Antibody mutations at a helix and loops of a YcgL domain

A surface that mixes exposed hydrophobic side chains with charges poses a chemical problem: a binder must cover the greasy parts without stranding polar groups away from water. The site on the YcgL domain-containing protein AHAT_33570, from Alteromonadaceae, was such a surface, with leucines and a glutamate on a short helix and prolines and lysines nearby.

Target sequence: MFCAVYKSLKKQQTYLYIEKKDDFSPVPASLLELMGAKELVMLVPKRPTKDFASVEINTLEAAFKEQGYYLQLPPPPENYLKQHLAAQAKAKND

Starting antibody Fv: VH: QVQLVQSGAEVKKPGASVKVSCKASGYNITDRSMNWMRQAPGQGLEWMGWILQSEDLSKYADKFQGRVTFTLDTSISTAYMELSRLRSDDTAVYYCARLSEDGLYFAYWGQGTLVTVSS VL: DVVMTQSPLSLPVTLGQPASISCRSSQSLILSPDLIFLHWYLQKPGQSPQLLIYKASDRASGVPDRFSGSGSGTDFTLKISRVEAEDVGVYYCMQNLHTPLTFGQGTKLEIK

This is the structural model for those sequences.
């Protein structure tokens, strides 16, 4: 088993990756309570050969080694828009 | 309104055990973690661990692993911390605490329970 | 374990003067730009700790605006613009992103 992926039902676009299905013991209480109710959305039985969805496989492996979980959050919408507008401004000036 | 009310001070001899209670009101104790901290006289705060019954999980700081047990009695909305094989350096004020609704910070603290371990 | 290092550990201050307390963590406490797991508590003599600042910079309800927090990643500061007698006690920074949860050593604020 490479990992199990859980979606938060409370916090939008928030995913928790753990190495053992249903074993949340590595996860801090603050993060479990931040997520609230969660739903298993994927089992990944074998290390992927390509980057996993929007998360690099090396990032997942480093997090598993260091802390035993990975928490994926969306960027804040305002920050994403600022980054997009900055990229547009740079392209226009070029 | 969330309140945490702890049991009274205790005096113990080395080698004994102590069980500190934390009665919670204003929420369902199964739905939120109960955290335990302690503070030796004149010292800083030290996290001991937590219990979260809805996840069937307890986490103990390595220093206390094997000596501390957290339990809940949901029928009386009470959390317990039991520390065994007491030593003089276990003399401290023990606190229960619960996180805020969004899980960010400790919003609710018990009043503290002094446990004195002396021969 | 994440080490939380406070400075100074003892802080004598004249009433009405500013005070500043530093907290450094051995690991980043930022999960996202709006989720920072660094919090400041005040423990007044004989009392349980009480929240002052959460997420590095947000004042808890009822906390006077003379208290402010700032910082990034691993370096954080609590400031009191004008110290009052009621501010006496021990100030702790705390992180709850990494297990085990850890506190700074405490900064004892006293009036000169």
């Amino acid at each position: 088993m490479f990992c199990a992926v859980y979606k938060s039902l409370k916090k939008q676009q928030t995913y928790l990756y753990i190495e053992k299905k249903d074993d949340f013991s590595p996860v801090p209480a603050s993060l479990l309570e931040l997520m609230g109710a969660k739903e298993l959305v994927m089992l990944v039985p074998k290390r992927p050969t390509k980057d996993f969805a929007s998360v690099e496989i090396n990032t997942l492996e480093a997090a598993f080694k260091e802390q035993g979980y990975y928490l994926q959050l969306p960027p804040p919408p305002e920050n994403y828009l600022k980054q997009h507008l900055a990229a547009q401004a740079k392209a226009k000036n070029d | 309104q969330v309140q945490l009310v702890q049991s009274g001070a205790e005096v113990k001899k080395p080698g004994a055990s102590v069980k500190v209670s934390c009665k919670a009101s204003g929420y369902n104790i199964t739905d939120r973690s109960m955290n335990w901290m302690r503070q030796a006289p004149g010292q800083g705060l030290e996290w001991m661990g937590w219990i979260l019954q809805s996840e069937d999980l307890s986490k103990y700081a390595d220093k206390f692993q094997g000596r501390v047990t957290f339990t809940l009695d949901t029928s009386i909305s009470t959390a317990y911390m039991e520390l065994s094989r007491l030593r003089s350096d276990d003399t401290a004020v023990y606190y229960c605490a619960r996180l805020s609704e969004d899980g960010l910070y400790f919003a609710y603290w018990g009043q503290g329970t002094l446990v004195t371990v002396s021969s | 374990d994440v080490v939380m290092t406070q400075s100074p550990l003892s802080l004598p201050v004249t009433l009405g003067q500013p005070a500043s307390i530093s907290c450094r963590s051995s690991q980043s406490l930022i999960l996202s730009p709006d989720l920072i797991f660094l919090h400041w508590y005040l423990q007044k003599p004989g009392q349980s700790p009480q929240l002052l600042i959460y997420k590095a910079s947000d004042r808890a309800s009822g906390v006077p605006d003379r208290f402010s927090g700032s910082g990034s990643g691993t370096d954080f500061t609590l400031k009191i613009s004008r110290v009052e007698a009621e501010d006496v006690g021990v100030y702790y920074c705390m992180q709850n992103l990494h297990t085990p949860l850890t506190f700074g050593q405490g900064t004892k604020l006293e009036i000169k």

No binding was measured; all structures and outcomes here were computed predictions. Numbering is sequential along each chain. Antibody residues are marked heavy or light, and all others belong to the target.

The first mutant, light Thr99 to Asn in CDR-L3, was predicted to interact more strongly than the starting design. Threonine had only grazed the target's loop residue Pro28, whereas asparagine packed against it, suggesting that the longer amide side chain reached the ring better. The mutation was kept.

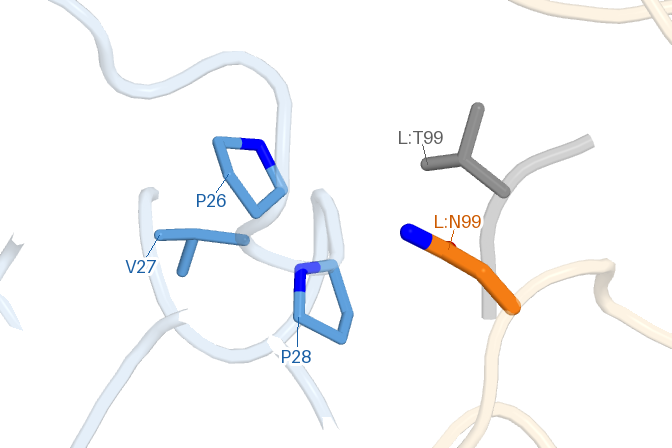
Light Thr99 to Asn, with the old side chain gray, the new one orange, and target Pro26, Val27 and Pro28 blue. Each close-up shows one of several predicted models, with close polar atoms joined by dashes; the text counts only contacts that most of the models share.

Light Asn99 to Arg was a large loss for predicted binding. Asparagine had rested on Pro28, but this mutant could not be placed reliably, so a poor fit for the long, charged side chain was only an inference. Asparagine stayed.

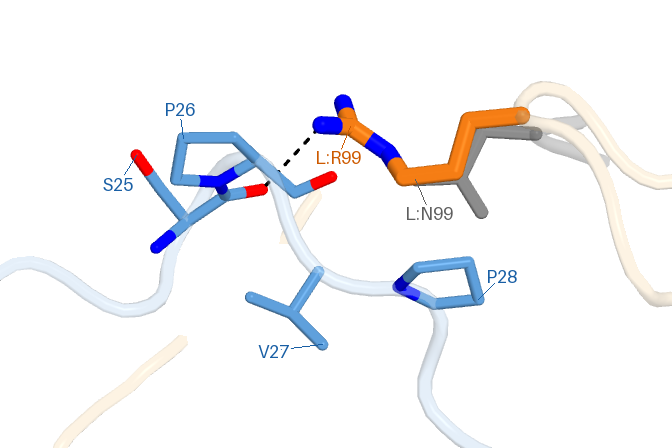
Light Asn99 to Arg beside target Ser25 through Pro28.

With light Pro33 to Thr, light Asn96 to His and light Asn99 to Trp, the modelled interface was far worse than that of the best design so far. The proline had lacked a steady contact, but light Asn96 had hydrogen-bonded through its backbone to Ser30, and light Asn99 had covered Pro28. No dependable arrangement emerged to show which change mattered.

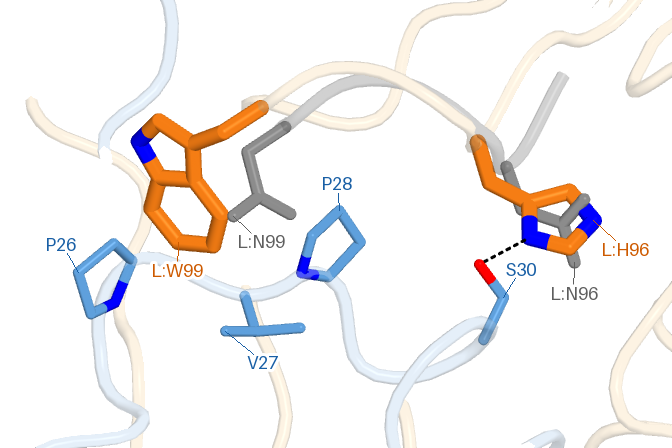
Light Asn96 to His and light Asn99 to Trp near target Pro28 and Ser30.

The light Ser28 to His mutant was predicted to bind worse. Neither side chain at this CDR-L1 position touched the target consistently, and light Leu35 even gained packing on Leu73, so the contacts did not explain the decline.

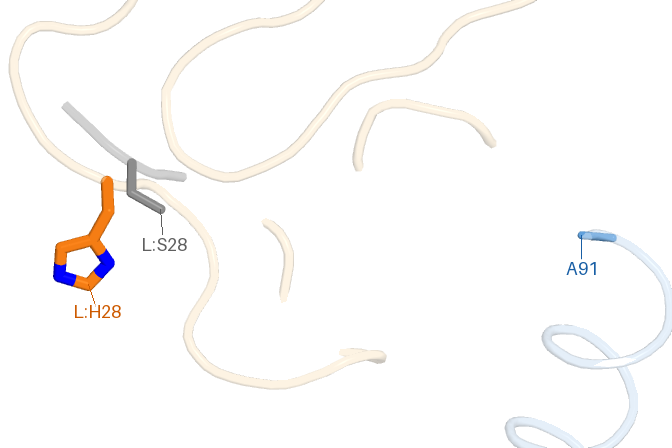
Light Ser28 to His with target Ala91.

Light Ser32 to Pro with light Pro33 to Ser made the antibody inferior in predicted binding. The original serine had brushed Leu73, and the new contacts were uncertain. Because proline restricts the backbone, moving it may have reshaped CDR-L1.

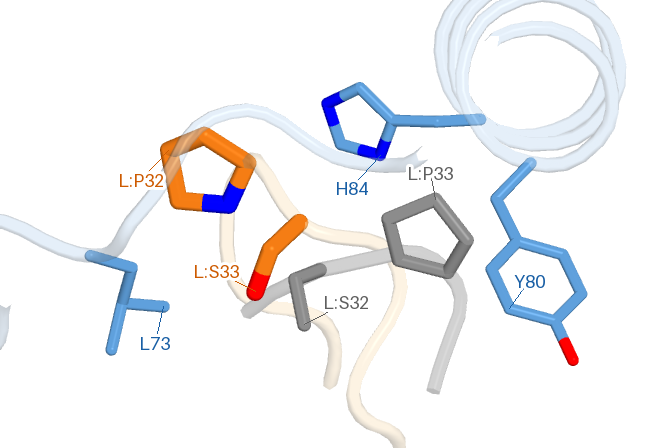
Light Ser32 to Pro and light Pro33 to Ser, laid onto the earlier pose, with target Leu73, Tyr80 and His84.

Light Ser32 to Ile weakened the computed interaction. Isoleucine turned a glancing contact with Leu73 into hydrophobic packing, but light Leu35 came off Leu34 in the helix. The new contact may not have repaid that loss.

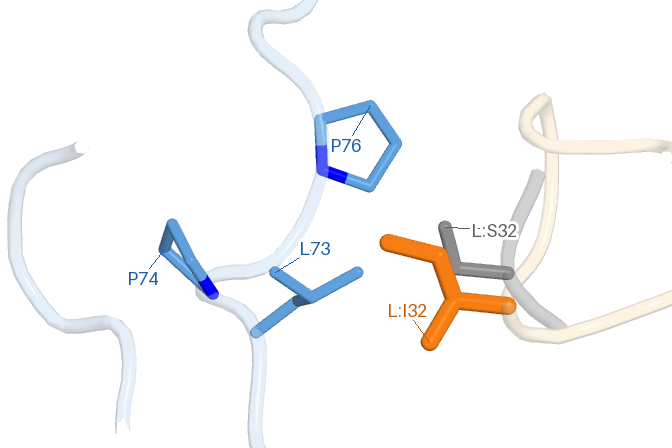
Light Ser32 to Ile, with the old binder laid onto the new pose, near target Leu73, Pro74 and Pro76.

Light Ile30 to Thr with light Asn99 to Tyr was a loss for modelled binding. The first position had no steady contact either way. Tyrosine spread over Pro26, Val27 and Pro28 and hydrogen-bonded to the backbone of Val27 and Ala29. Despite further packing gains elsewhere, light Leu35 left Leu34 and light Leu97 left Leu31, suggesting that covering the helix leucines mattered more.

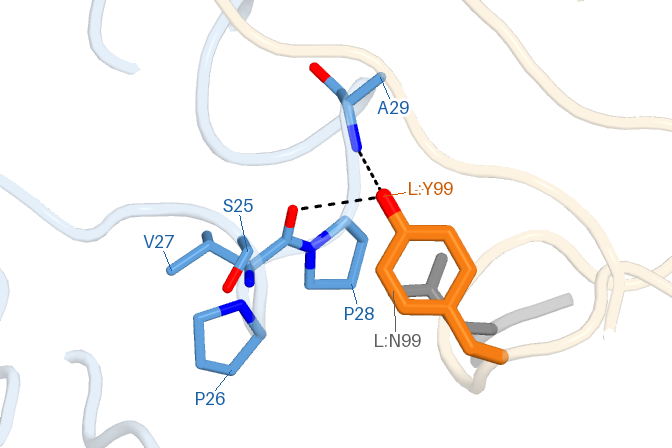
Light Asn99 to Tyr beside target Ser25 through Ala29.

For heavy Leu99 to Tyr, heavy Asp102 to Met and light Asn96 to Thr, the predicted interface was worse. The leucine, in CDR-H3, had packed against Ala29 and Glu33, the aspartate had skimmed Lys10 and Leu34, and the asparagine had held Ser30. The fit to the helix may have suffered, but the mutant's placement was too uncertain to tell.

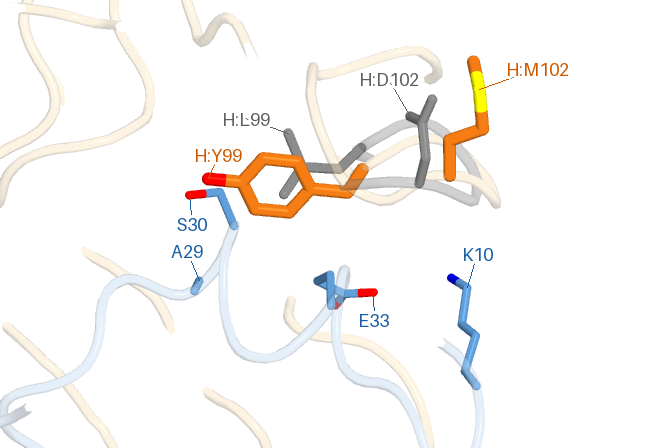
Heavy Leu99 to Tyr and heavy Asp102 to Met with target Lys10, Ala29, Ser30 and Glu33.

The mutant carrying heavy Arg32 to His and heavy Glu55 to Val was expected to bind better, and became the best design so far. In CDR-H1, arginine had formed a salt bridge with Glu33 but sat near the like charge of Lys10. Histidine, usually neutral, hydrogen-bonded to Glu33 and packed against it. In CDR-H2, valine exchanged a salt bridge with Lys38 for packing on Phe24. Heavy Trp50 also reached Leu32, while heavy Ser33 lost a hydrogen bond to Glu33. Less repulsion and more hydrophobic burial plausibly outweighed the salt bridges, though neither mutation was tested alone.

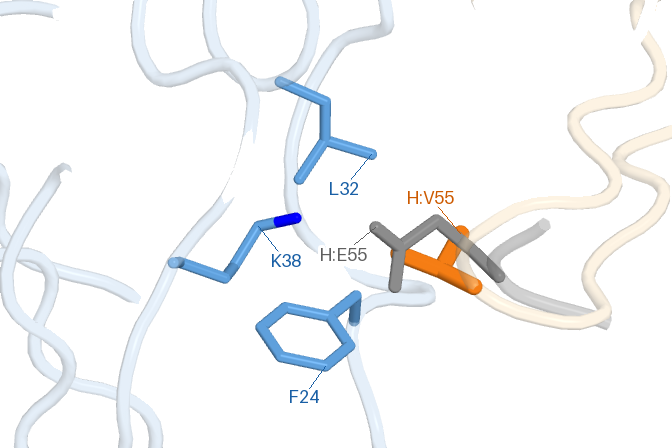
Heavy Glu55 to Val with target Phe24, Leu32 and Lys38.

Heavy Trp50 to Leu, light Leu97 to Ile and light Asn99 to Arg made the antibody far inferior in computed binding. Isoleucine still met Leu31. Arginine kept the Pro28 packing and the hydrogen bond to the Pro26 backbone that asparagine by now made, and added one to the Gln67 backbone. Leucine, however, scarcely reached Ala29, where tryptophan had covered Ala29 and Leu32. Both the lost ring and the arginine, unfavorable alone earlier, were plausible causes.

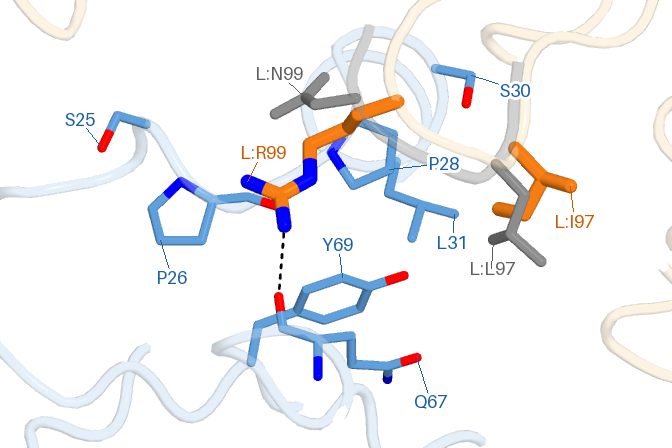
Light Asn99 to Arg and light Leu97 to Ile near target Pro26, Pro28, Leu31 and Gln67.

Heavy Leu57 to Trp made the predicted interaction weaker. This CDR-H2 leucine had lain against Ser25. Tryptophan found no lasting contact, and heavy Lys59 lost its hydrogen bond to the Ser25 backbone, so the ring was perhaps too bulky here.

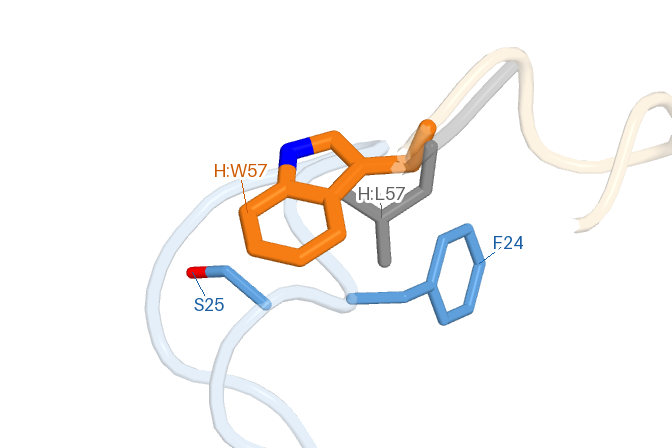
Heavy Leu57 to Trp with target Phe24 and Ser25.

Heavy Leu52 to Arg, light Leu29 to Val and light Ser32 to Ile were together about neutral for predicted binding, and were not kept. Arginine retained packing on Leu32 and added a salt bridge to Glu33, isoleucine settled on Leu73, and light Pro33 reached Tyr80. Valine, like its predecessor, made no steady contact. Since the isoleucine had been unfavorable alone, opposing effects may have cancelled.

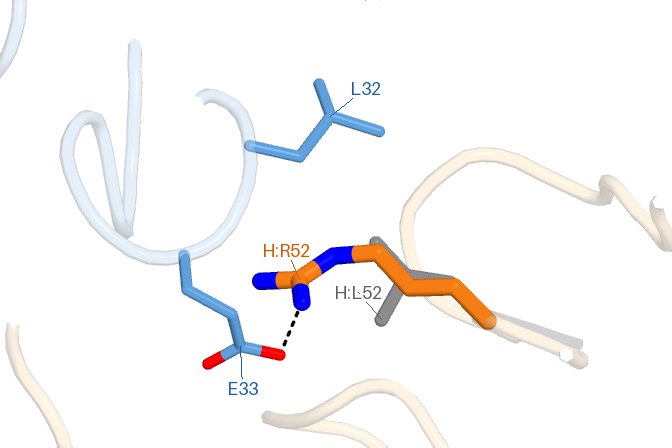
Heavy Leu52 to Arg with target Leu32 and Glu33.

With heavy Gln53 to Arg, heavy Val55 to Glu and light Asn99 to Asp, the computed interface was far worse. The first position engaged nothing consistently. Glutamate regained the Lys38 salt bridge at the expense of Phe24 packing. Aspartate stayed on Pro28 but, lacking asparagine's amide donor, lost the bond to the Pro26 backbone. Either new carboxylate could have been costly to remove from water.

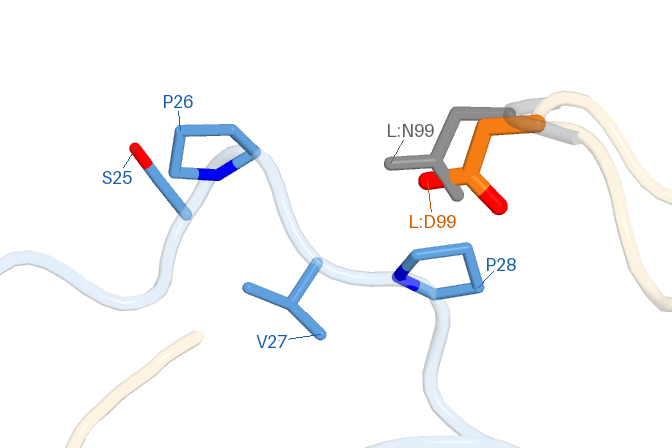
Light Asn99 to Asp beside target Ser25 through Pro28.

The mutant with heavy Gly103 to Leu and light Ser32 to Gly was predicted to bind much worse. The original glycine had just brushed Ser30 and Glu33, and the serine Leu73. No trustworthy complex emerged, but leucine may have crowded the helix, or the new glycine loosened CDR-L1.

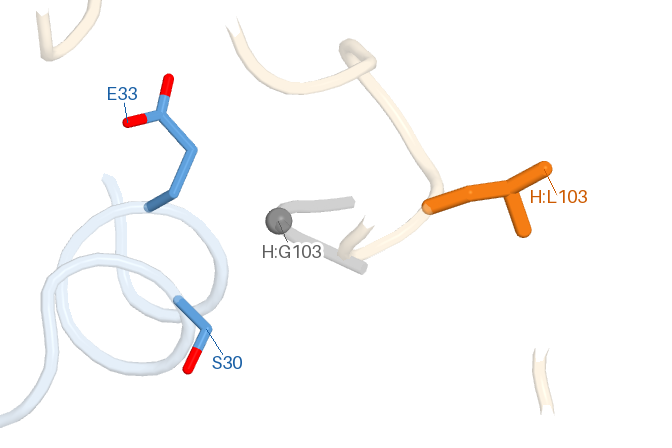
Heavy Gly103 to Leu, laid onto the earlier pose, with target Ser30 and Glu33.

Light Phe37 to Tyr with light Asn96 to Gln left the antibody far inferior in modelled binding. Tyrosine preserved packing on Ser30 and Leu31, while glutamine kept the backbone hydrogen bond to Ser30 but stopped packing there. At Glu33, heavy His32 lost its packing and heavy Ser33 regained a hydrogen bond. These modest shifts did not fully explain so large a drop.

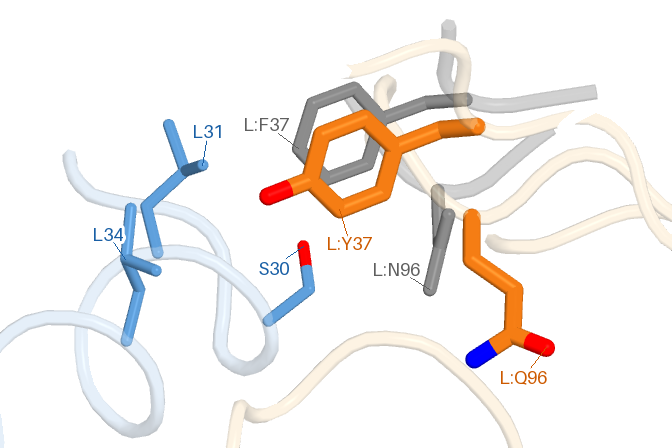
Light Phe37 to Tyr and light Asn96 to Gln with target Ser30, Leu31 and Leu34.

Heavy Asp102 to Glu with light Leu97 to Pro weakened the predicted interaction. Both acids made only marginal contact. Leucine had packed against Leu31, whereas proline merely skirted it and nearby residues. Gains elsewhere, including light Leu31 meeting target Leu31, apparently did not compensate.

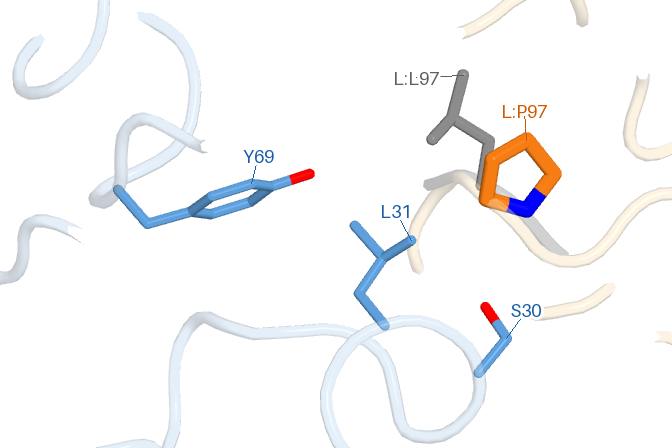
Light Leu97 to Pro with target Ser30, Leu31 and Tyr69.

Heavy Ser33 to Ile, heavy Lys59 to Glu and heavy Asp102 to Gly were a large loss for expected binding. The serine's backbone had bonded to Glu33 and the lysine to the Ser25 backbone, while the aspartate had grazed the helix. The mutant could not be positioned with confidence, leaving added bulk, charge reversal and loop flexibility all possible causes.

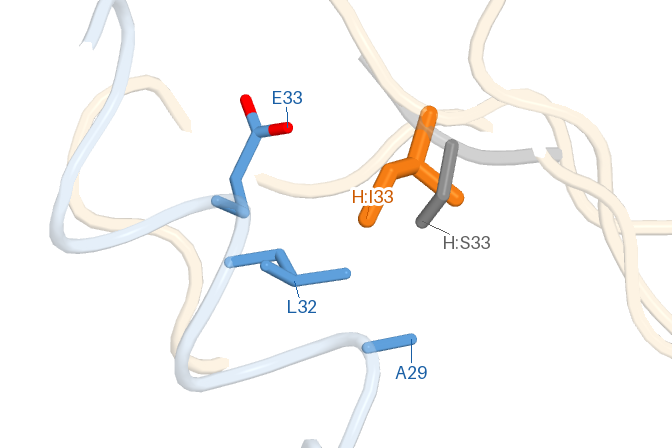
Heavy Ser33 to Ile with target Ala29, Leu32 and Glu33.

For heavy Met34 to Ile, heavy Leu52 to Tyr and heavy Leu57 to Ala, the predicted interface was better, and all three were kept. The first position had no steady contact before or after. Tyrosine extended the packing on Leu32 to Glu33, while alanine largely withdrew from Ser25 and heavy Lys59 lost its bond there. Heavy Ser33 regained its hydrogen bond to Glu33, and heavy Leu99 packed against Ser30. Together the mutations may have seated the antibody better on the helix.

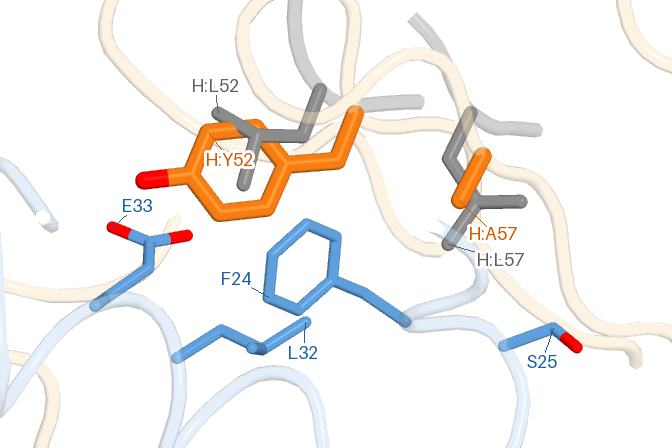
Heavy Leu52 to Tyr and heavy Leu57 to Ala with target Phe24, Ser25, Leu32 and Glu33.

This mutant was the best overall, predicted to bind far better than the start, with moderate confidence in its interface. It carried light Asn99 and, in the heavy chain, His32, Ile34, Tyr52, Val55 and Ala57.

Final sequence: VH: QVQLVQSGAEVKKPGASVKVSCKASGYNITDHSINWMRQAPGQGLEWMGWIYQSVDASKYADKFQGRVTFTLDTSISTAYMELSRLRSDDTAVYYCARLSEDGLYFAYWGQGTLVTVSS VL: DVVMTQSPLSLPVTLGQPASISCRSSQSLILSPDLIFLHWYLQKPGQSPQLLIYKASDRASGVPDRFSGSGSGTDFTLKISRVEAEDVGVYYCMQNLHNPLTFGQGTKLEIK

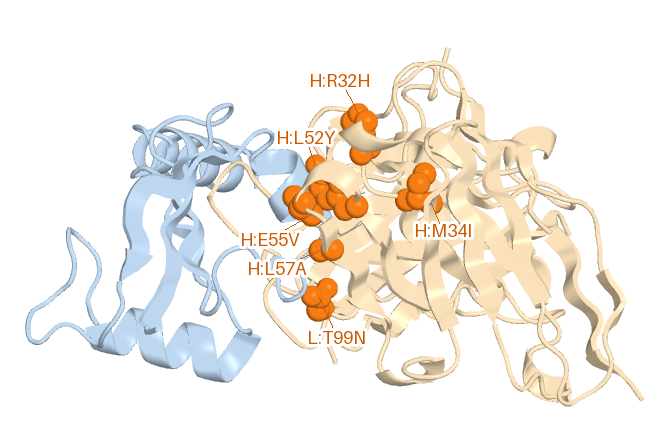
The final complex, with the target pale blue, the antibody pale orange and the changed side chains as orange spheres.

The predictions favored hydrophobic cover for the helix from Ala29 to Glu33, supplied by aromatic heavy Trp50, heavy Tyr52 and light Phe37 and aliphatic heavy Leu99 and light Leu97. At the flanks, heavy Val55 met Phe24 and light Leu31 met Leu73. The favored polar contacts were hydrogen bonds from neutral groups: heavy His32 and heavy Ser33 to Glu33, the backbones of light Asn96 and heavy Glu101 to Ser30 and Lys10 respectively, and the compact amide of light Asn99 to Pro26.

Single mutations argued against arginine at light 99, tryptophan at heavy 57, isoleucine at light 32 and histidine at light 28. Combined mutations suggested, less directly, keeping heavy Ser33 and heavy Gly103 small, and not trading hydrophobic packing for salt bridges or extra loop contacts.